The target is a putative acyl-CoA thioester hydrolase from the Terrabacteria group.

Target sequence: MKETRTVHLVRPGDCNHYGSLFGGTAMAWMDEAAFVAATRHARAKVVTVHADAMDFRHPVPQGSIVELVASVKAVGRSSMRLEVEMWVEPLEREERTLACRAGFVMVAVGADGRPVPNQ

Starting nanobody, numbered sequentially along the chain: QVQLQESGGGLVQPGGSLRLSCAASGFRIEDYIMNWVRQAPEKGLEWVSAIIGEQSETYYKDSVKGRFTVSRDNAKNTLYLQMNSLKPEDAAQYYCAKYFEFRTGTAKYRGQGTQVTVSS

Computed backbone of the complex, before any changes:
């Protein structure tokens, strides 16, 4: 079972006043990971159709290494269900915590936006 | 060209039901991913439901699953959202959209919307 991983360093520009990763940026990173995993499966243009509500288990501090782990869990004709996990790791320690897990649905589409088979 | 017109909103008590309609012209709704989205006061646009493809695959936001049903009538080129067991948190301006971008929370090709108000 192949996973797609993307990695970000949490920079000052990604953070709110308190030095924690903006929720909107975190969501964009989660969507990006799902997009890459879905694209690798379908080798077609994909769009997000659904994303779970994202409950972050703790703030993600500036300077953290963030790893998004995405995998395809189920496939329909055009649709793909994915799970994305956000793992947070401080720079100075080999210690990872799961900050968020969310489901996504991606759909393979043609150039005109019509659904197409994902395989 | 592409036009979408929502209707069917109104005032209901908690636990009540409403059916929203979205009449489309300029394209066939069965050929595209069709979405319901909503916007509460002072909040961003929130995705609610989608229906796609010839086999009418449907998807729902977790908080409305089991209470809301999306459907369509291809002969009338009309999308529907049946809303049951309505809660105060469902109150919002509801829109249908040909496209919804999750990364930006924006909808392309949407109508003017229809207001749903839930109050005792």
């Amino acid at each position: 079972m192949k996973e797609t991983r993307t990695v970000h360093l949490v920079r000052p520009g990604d953070c709110n006043h308190y030095g924690s990763l903006f929720g909107g940026t975190a969501m964009a990173w989660m969507d990006e990971a799902a997009f890459v995993a879905a694209t690798r499966h379908a080798r077609a243009k994909v769009v997000t159709v659904h994303a779970d509500a994202m409950d972050f288990r703790h703030p993600v501090p500036q300077g953290s290494i963030v790893e998004l782990v995405a995998s395809v869990k189920a496939v329909g004709r055009s649709s793909m269900r994915l799970e994305v996990e956000m793992w947070v790791e401080p720079l100075e320690r080999e210690e990872r915590t799961l900050a968020c897990r969310a489901g996504f649905v991606m759909v393979a589409v043609g150039a005109d936006g019509r659904p197409v088979p994902n395989q | 060209q592409v036009q979408l017109q929502e209707s069917g909103g109104g005032l209901v008590q908690p636990g009540g039901s409403l059916r929203l309609s979205c009449a489309a012209s300029g394209f066939r709704i069965e050929d595209y991913i069709m979405n319901w989205v909503r916007q509460a006061p002072e909040k961003g646009l929130e995705w609610v439901s989608a229906i796609i493809g010839e086999q009418s695959e449907t998807y729902y936001k977790d908080s409305v699953k089991g209470r809301f049903t999306v459907s369509r009538d291809n002969a009338k080129n009309t999308l529907y959202l049946q809303m049951n067991s309505l809660k105060p948190e469902d109150a919002a301006q509801y829109y249908c959209a040909k496209y919804f971008e999750f990364r930006t929370g924006t909808a392309k090709y949407r109508g003017q919307g229809t207001q749903v108000t839930v109050s005792s």

Every verdict on binding comes from evaluating a predicted complex, so structures and outcomes alike are computed rather than measured.

## Mutant 1: positions 57 and 103

Changing glutamate 57 to histidine in CDR2 and arginine 103 to isoleucine in CDR3 gives a nanobody predicted to bind far more weakly than the starting design, which is the initial reference. In that design, Glu57 hydrogen-bonds to target Ser79, and Arg103 forms a salt bridge with target Asp31. Losing these polar partnerships may be responsible, but the mutant cannot be placed reliably on the target.

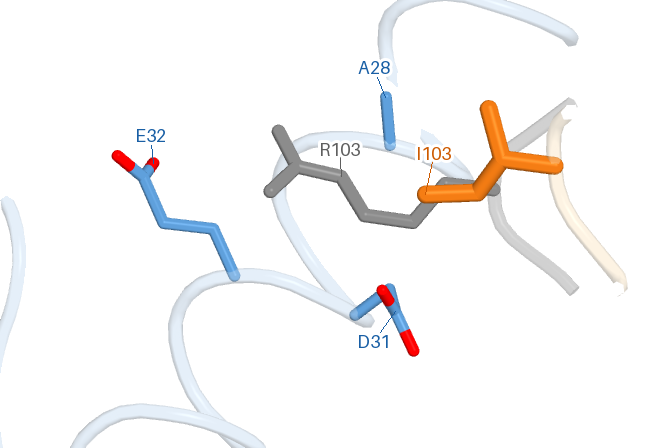
Arginine 103 to isoleucine, with the old side chain gray, the new one orange, and target Ala28, Asp31 and Glu32 blue. Each close-up shows one of several predicted models, with close polar atoms joined by dashes; only those that persist from model to model count as bonds in the text.

## Mutant 2: positions 32 and 102

With tyrosine 32 to methionine in CDR1 and phenylalanine 102 to valine in CDR3, the binder is predicted to bind more weakly. The reference rests Tyr32 against target Gly113 and Arg114, and Phe102 along the target strand from Thr48 to Ala51. The replacements may cover these surfaces less well than rings do, although the mutant's binding geometry is uncertain.

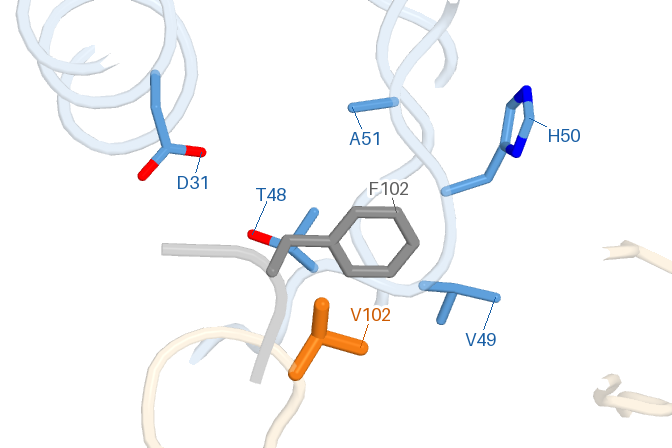
Phenylalanine 102 to valine, beside target Asp31 and Thr48 to Ala51.

## Mutant 3: positions 33 and 103

Isoleucine 33 to tyrosine in CDR1, paired with arginine 103 to asparagine, greatly weakens predicted binding. Ile33 normally meets target Val49 and Val107, a nonpolar patch that tyrosine might crowd, and neutral asparagine cannot keep the salt bridge to target Asp31. Without a dependable model of the complex, both explanations remain tentative.

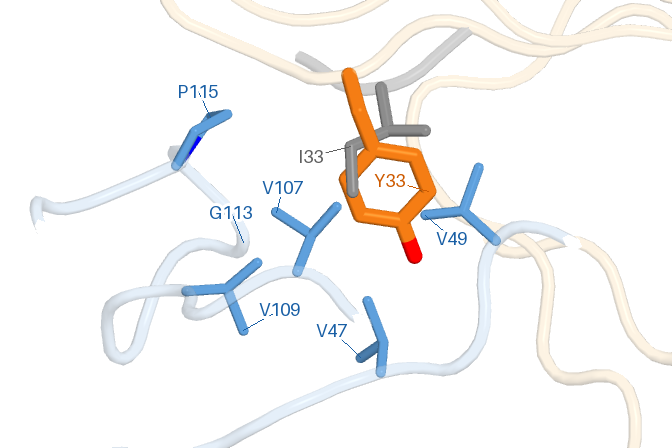
Isoleucine 33 to tyrosine, near target Val47, Val49, Val107 and Pro115.

## Mutant 4: positions 54 and 59

Two CDR2 mutations, glutamate 54 to alanine and tyrosine 59 to histidine, leave predicted binding about the same, and the reference stands. Neither residue at 54 engages the target consistently. His59 still touches target Val105 but gives up tyrosine's contact with Val49 and hydrogen bond to Ser79. New contacts, from binder Ile52 to target Pro115 and binder Arg103 to target Ala28, may compensate.

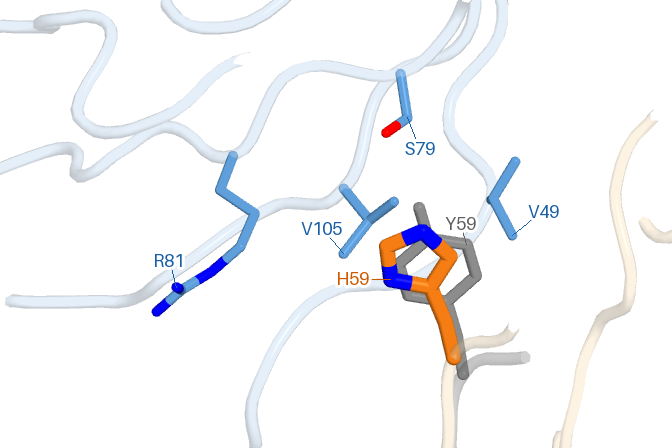
Tyrosine 59 to histidine, with target Val49, Ser79, Arg81 and Val105.

## Mutant 5: positions 32 and 100

The mutant combining tyrosine 32 to tryptophan with phenylalanine 100 to tryptophan is predicted to bind far more tightly and becomes the reference. Trp32 keeps the contacts with target Gly113 and Arg114 and extends to Asp112. In CDR3, position 100 merely trades a glancing contact with target Thr48 for one with Val49.

Binder Ile33 and Ile52 now reach target Pro115, and binder Glu57 reaches target Gly76. Meanwhile, binder Asp31 loses its salt bridge to target Arg114, and binder Tyr59 leaves target Val49. The larger rings may improve the overall seating, but their contributions cannot be separated.

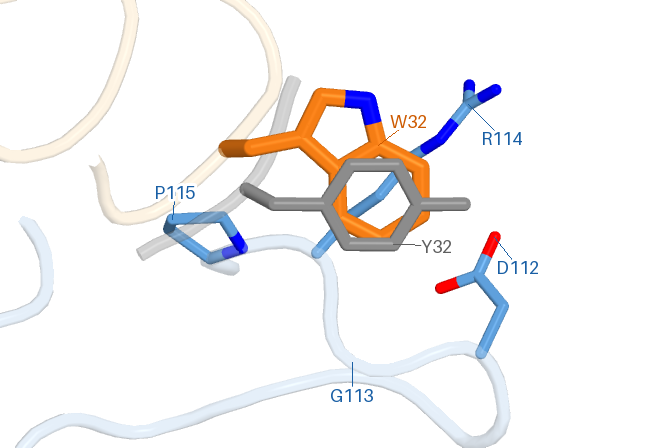
Tyrosine 32 to tryptophan, beside target Asp112 to Pro115.

## Mutant 6: positions 31 and 59

Aspartate 31 to proline in CDR1, together with tyrosine 59 to glutamate, tightens predicted binding, and both mutations are carried forward. Pro31 lies against target Arg114, which the aspartate only grazed. Glu59 preserves tyrosine's hydrogen bond to target Ser79 and contact with Val105 while adding a salt bridge to Arg81.

Target Arg81 also gains a salt bridge from binder Asp62 and a backbone hydrogen bond from binder Tyr60, and binder Gln55 hydrogen-bonds to target Arg77. This richer polar network plausibly outweighs the loss of contacts with target Asp112 and Met27.

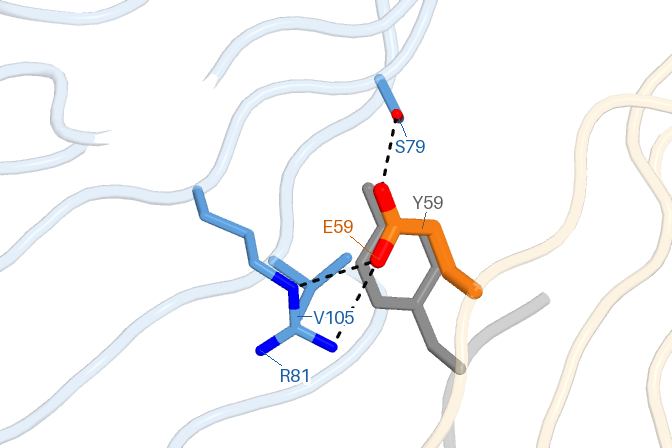
Tyrosine 59 to glutamate, with target Ser79, Arg81 and Val105.

## Mutant 7: positions 31 and 55

Reverting proline 31 to aspartate while changing glutamine 55 to glycine in CDR2 yields a mutant predicted to bind more weakly. Binder Asp31 only skims target Arg114, and glycine has no side chain to hydrogen-bond with target Arg77. The bridge from binder Asp62 to target Arg81 also disappears. Either mutation could account for the decline.

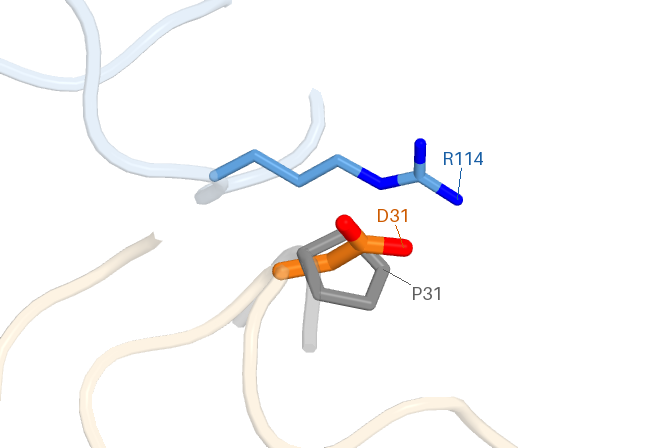
Proline 31 to aspartate, next to target Arg114.

## Mutant 8: positions 33 and 102

Predicted binding is weaker after isoleucine 33 to valine and phenylalanine 102 to isoleucine. Val33 retains target Pro115 but loses Val107, while Ile102 retains target Thr48, His50 and Ala51 but loses Val49. Both replacements are hydrophobic, which suggests that reach and shape also matter at one or both sites.

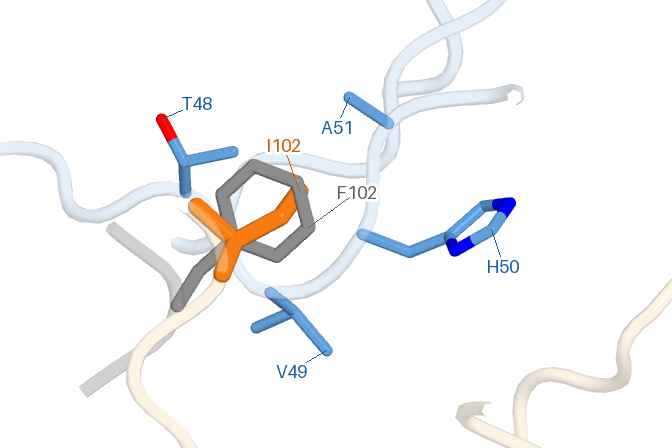
Phenylalanine 102 to isoleucine, along target Thr48 to Ala51.

## Mutant 9: position 99

A single CDR3 mutation, tyrosine 99 to aspartate, is predicted to make the nanobody bind more tightly, and this mutant becomes the reference. Tyr99 only brushes target Asp112, and Asp99 has no persistent partner on the target. The contacts do not explain the gain.

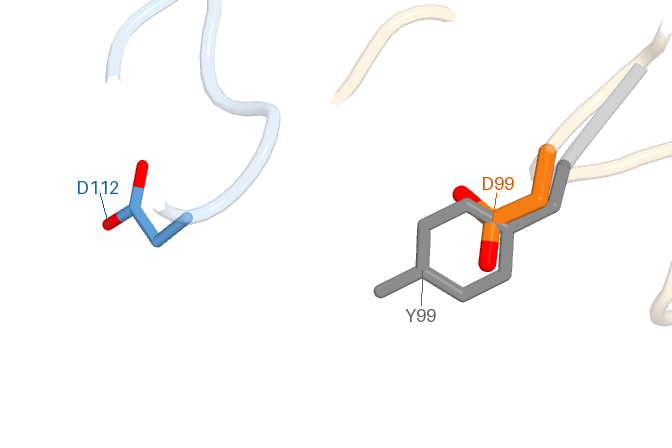
Tyrosine 99 to aspartate, with target Asp112.

## Mutant 10: positions 55 and 59

Carrying glutamine 55 to aspartate and glutamate 59 to tyrosine, this mutant is predicted to bind more weakly. Asp55 replaces a hydrogen bond to target Arg77 with a salt bridge, while Tyr59 touches target Arg81 without pairing with its charge. Between them, binder Glu57 loses its hydrogen bonds to the backbone of target Ser78 and Ser79. The new ion pair apparently cannot repay these losses.

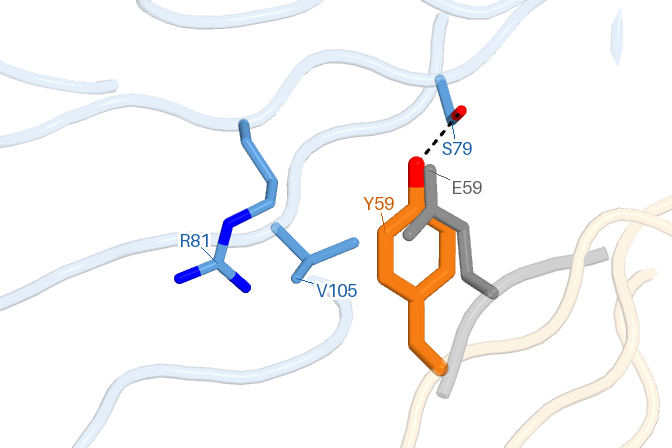
Glutamate 59 to tyrosine, with target Ser79, Arg81 and Val105.

## Mutant 11: positions 31 and 32

Proline 31 to valine and tryptophan 32 to glutamate together weaken predicted binding. Val31 maintains contact with target Arg114. Glu32 forms a salt bridge to that arginine but gives up the ring's packing against it and Gly113, and binder Gln55 loses its hydrogen bond to target Arg77. Covering the target loop around Arg114 may be worth more than matching its charge.

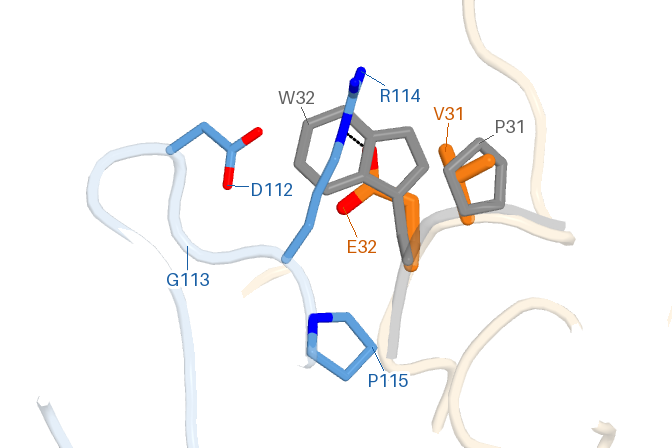
Tryptophan 32 to glutamate and proline 31 to valine, beside target Asp112 to Pro115.

## Mutant 12: position 53

With glycine 53 to tyrosine in CDR2, the binder is predicted to bind far more weakly. Gly53 sits at the edge of contact with target Pro115. The new ring leans on target Arg77, while binder Gln55 loses its hold on that residue and binder Glu59 loses its hydrogen bond to target Ser79. Added bulk, or the loss of glycine's backbone freedom, probably disturbs the loop.

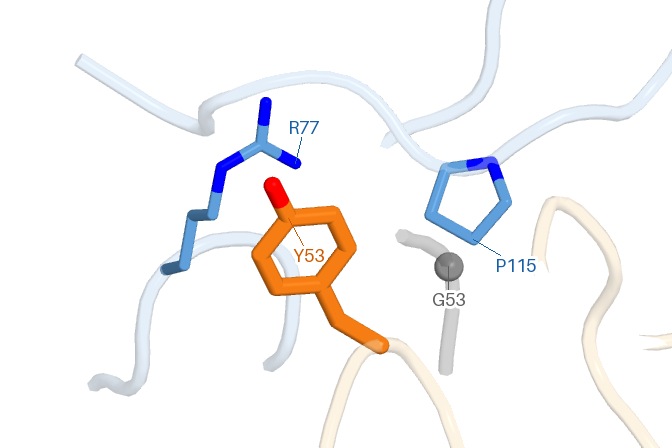
Glycine 53 to tyrosine, with target Arg77 and Pro115.

## Mutant 13: position 32

Returning tryptophan 32 to tyrosine makes little difference to predicted binding, and the reference keeps tryptophan. Tyrosine loses target Gly113 but stays against Arg114 and adds a hydrogen bond to it. Either ring seems adequate. This hints that Trp100 mattered in mutant 5, although the surrounding sequence has since changed.

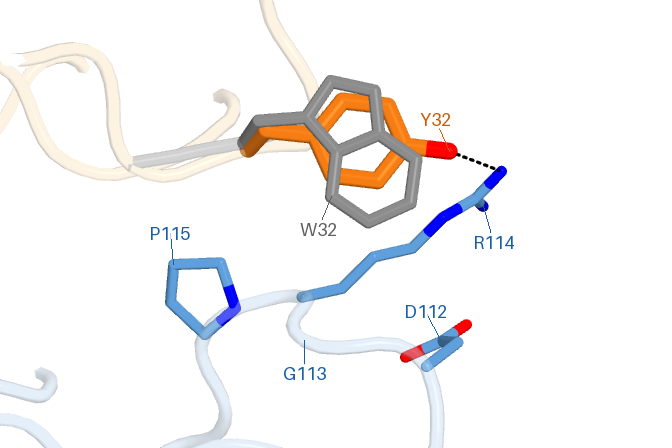
Tryptophan 32 to tyrosine, beside target Asp112 to Pro115.

## Mutant 14: position 57

Glutamate 57 to leucine, on its own, gives a mutant predicted to bind far more weakly. Glu57 nestles against the target loop beginning at Gly76, hydrogen-bonding to the backbone of Arg77, Ser78 and Ser79 and to the Ser79 side chain. A carboxylate is well suited to gathering backbone amide and hydroxyl donors in this way.

Leucine's side chain accepts no hydrogen bonds and scarcely reaches target Ser79. Binder Gln55 and Tyr60 lose their hydrogen bonds too, suggesting that Glu57 anchors its neighbors.

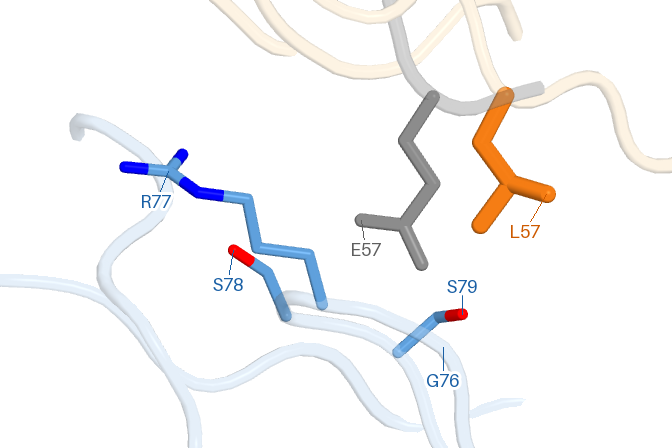
Glutamate 57 to leucine, at target Gly76 to Ser79.

## Mutant 15: positions 52 and 57

Predicted binding falls steeply with isoleucine 52 to leucine and glutamate 57 to tyrosine, both in CDR2. Leu52 keeps target Val107 but loses Pro115. Tyr57 makes only marginal contact with target Arg77 and Ser79 and reproduces none of glutamate's hydrogen bonds. Given mutant 14, that loss is the likelier cause.

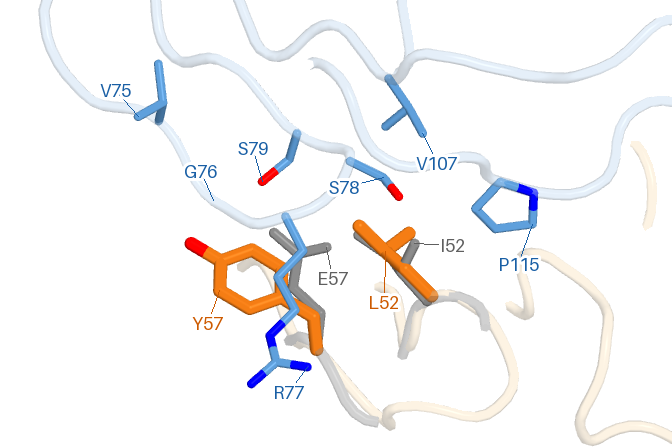
Glutamate 57 to tyrosine and isoleucine 52 to leucine, with target Val75 to Ser79, Val107 and Pro115.

## Mutant 16: positions 52 and 102

When isoleucine 52 to leucine accompanies phenylalanine 102 to tyrosine, the mutant is predicted to bind about as tightly as the reference, which is retained. Here Leu52 touches both target Val107 and Pro115. Tyr102 stays on the target strand, losing His50 but hydrogen-bonding to target Asp31, while binder Gln55 loses its hydrogen bond to target Arg77. Similar size and shape probably make these replacements tolerable.

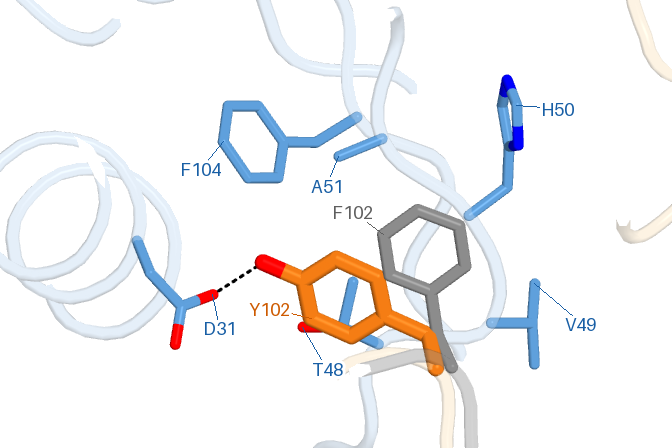
Phenylalanine 102 to tyrosine, with target Asp31, Thr48 to Ala51 and Phe104.

## Mutant 17: positions 52 and 102

The pairing of isoleucine 52 to tyrosine with phenylalanine 102 to serine is predicted to bind far more weakly. Tyr52 keeps isoleucine's partners and adds a hydrogen bond to target Ser79, but binder Gln55 parts from target Arg77 and binder Glu57 from target Gly76. Ser102 hardly reaches the strand that phenylalanine covered. Crowding in CDR2, lost packing in CDR3, or both could be responsible.

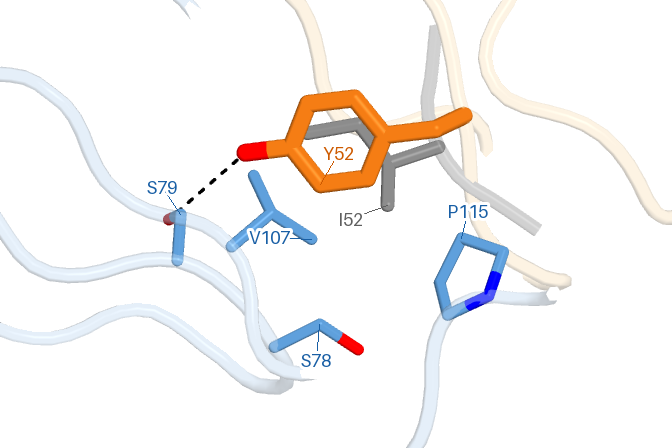
Isoleucine 52 to tyrosine, with target Ser78, Ser79, Val107 and Pro115.

## Mutant 18: position 59

Glutamate 59 to glutamine leaves predicted binding essentially unchanged and is not carried forward. The amide preserves the interactions with target Ser79 and Val105 and replaces the salt bridge to Arg81 with a hydrogen bond. A polar group of this length appears sufficient, even without a charge.

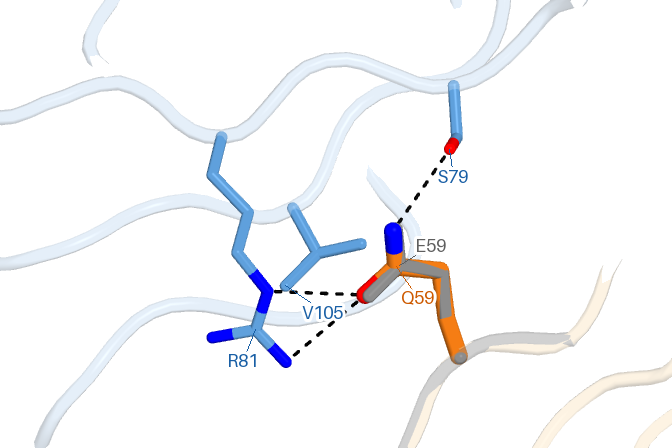
Glutamate 59 to glutamine, with target Ser79, Arg81 and Val105.

## The resulting design

Mutant 9 is the best of the series and is predicted to bind far more tightly than the start, with a confidently modelled interface. It carries aspartate 31 to proline, tyrosine 32 to tryptophan, tyrosine 59 to glutamate, tyrosine 99 to aspartate and phenylalanine 100 to tryptophan.

Final sequence: QVQLQESGGGLVQPGGSLRLSCAASGFRIEPWIMNWVRQAPEKGLEWVSAIIGEQSETEYKDSVKGRFTVSRDNAKNTLYLQMNSLKPEDAAQYYCAKDWEFRTGTAKYRGQGTQVTVSS

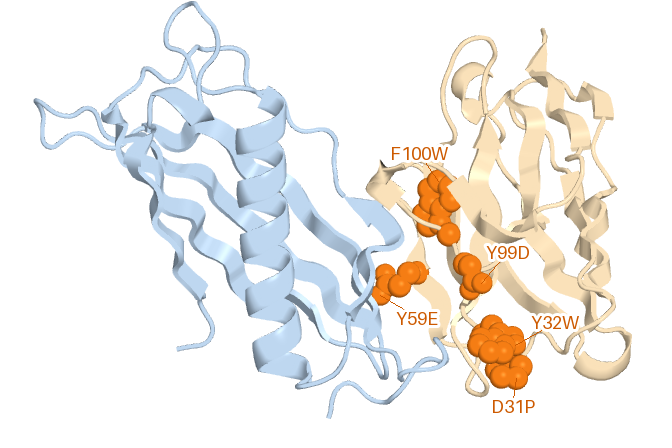
The whole final complex, with the target pale blue, the binder pale orange and side chains that differ from the start as orange spheres.

## What the target asks of a binder

The predictions favor a polar CDR2 facing target Gly76 to Arg81. Binder Glu57 is its clearest anchor, supported by Gln55 and by glutamate or glutamine at 59. Beside it, they favor aliphatic side chains against target Val107 and Pro115: isoleucine at binder position 33, and isoleucine or leucine at 52.

Aromatic rings are preferred at binder position 32, which joins Pro31 against target Arg114, and at 102, along target Thr48 to Ala51. In the final model, binder Trp100 hydrogen-bonds to the backbone of target Val49, framework Trp47 rests on the same strand, and binder Arg103 pairs with target Asp31. Aspartate is favored over tyrosine at binder position 99 for no evident contact reason.

The predictions argue most directly against leucine at binder position 57 and tyrosine at 53. Paired mutations also caution against removing the rings at 32 and 102 or the charge at 103, and against gaining a salt bridge at the expense of existing packing or hydrogen bonds.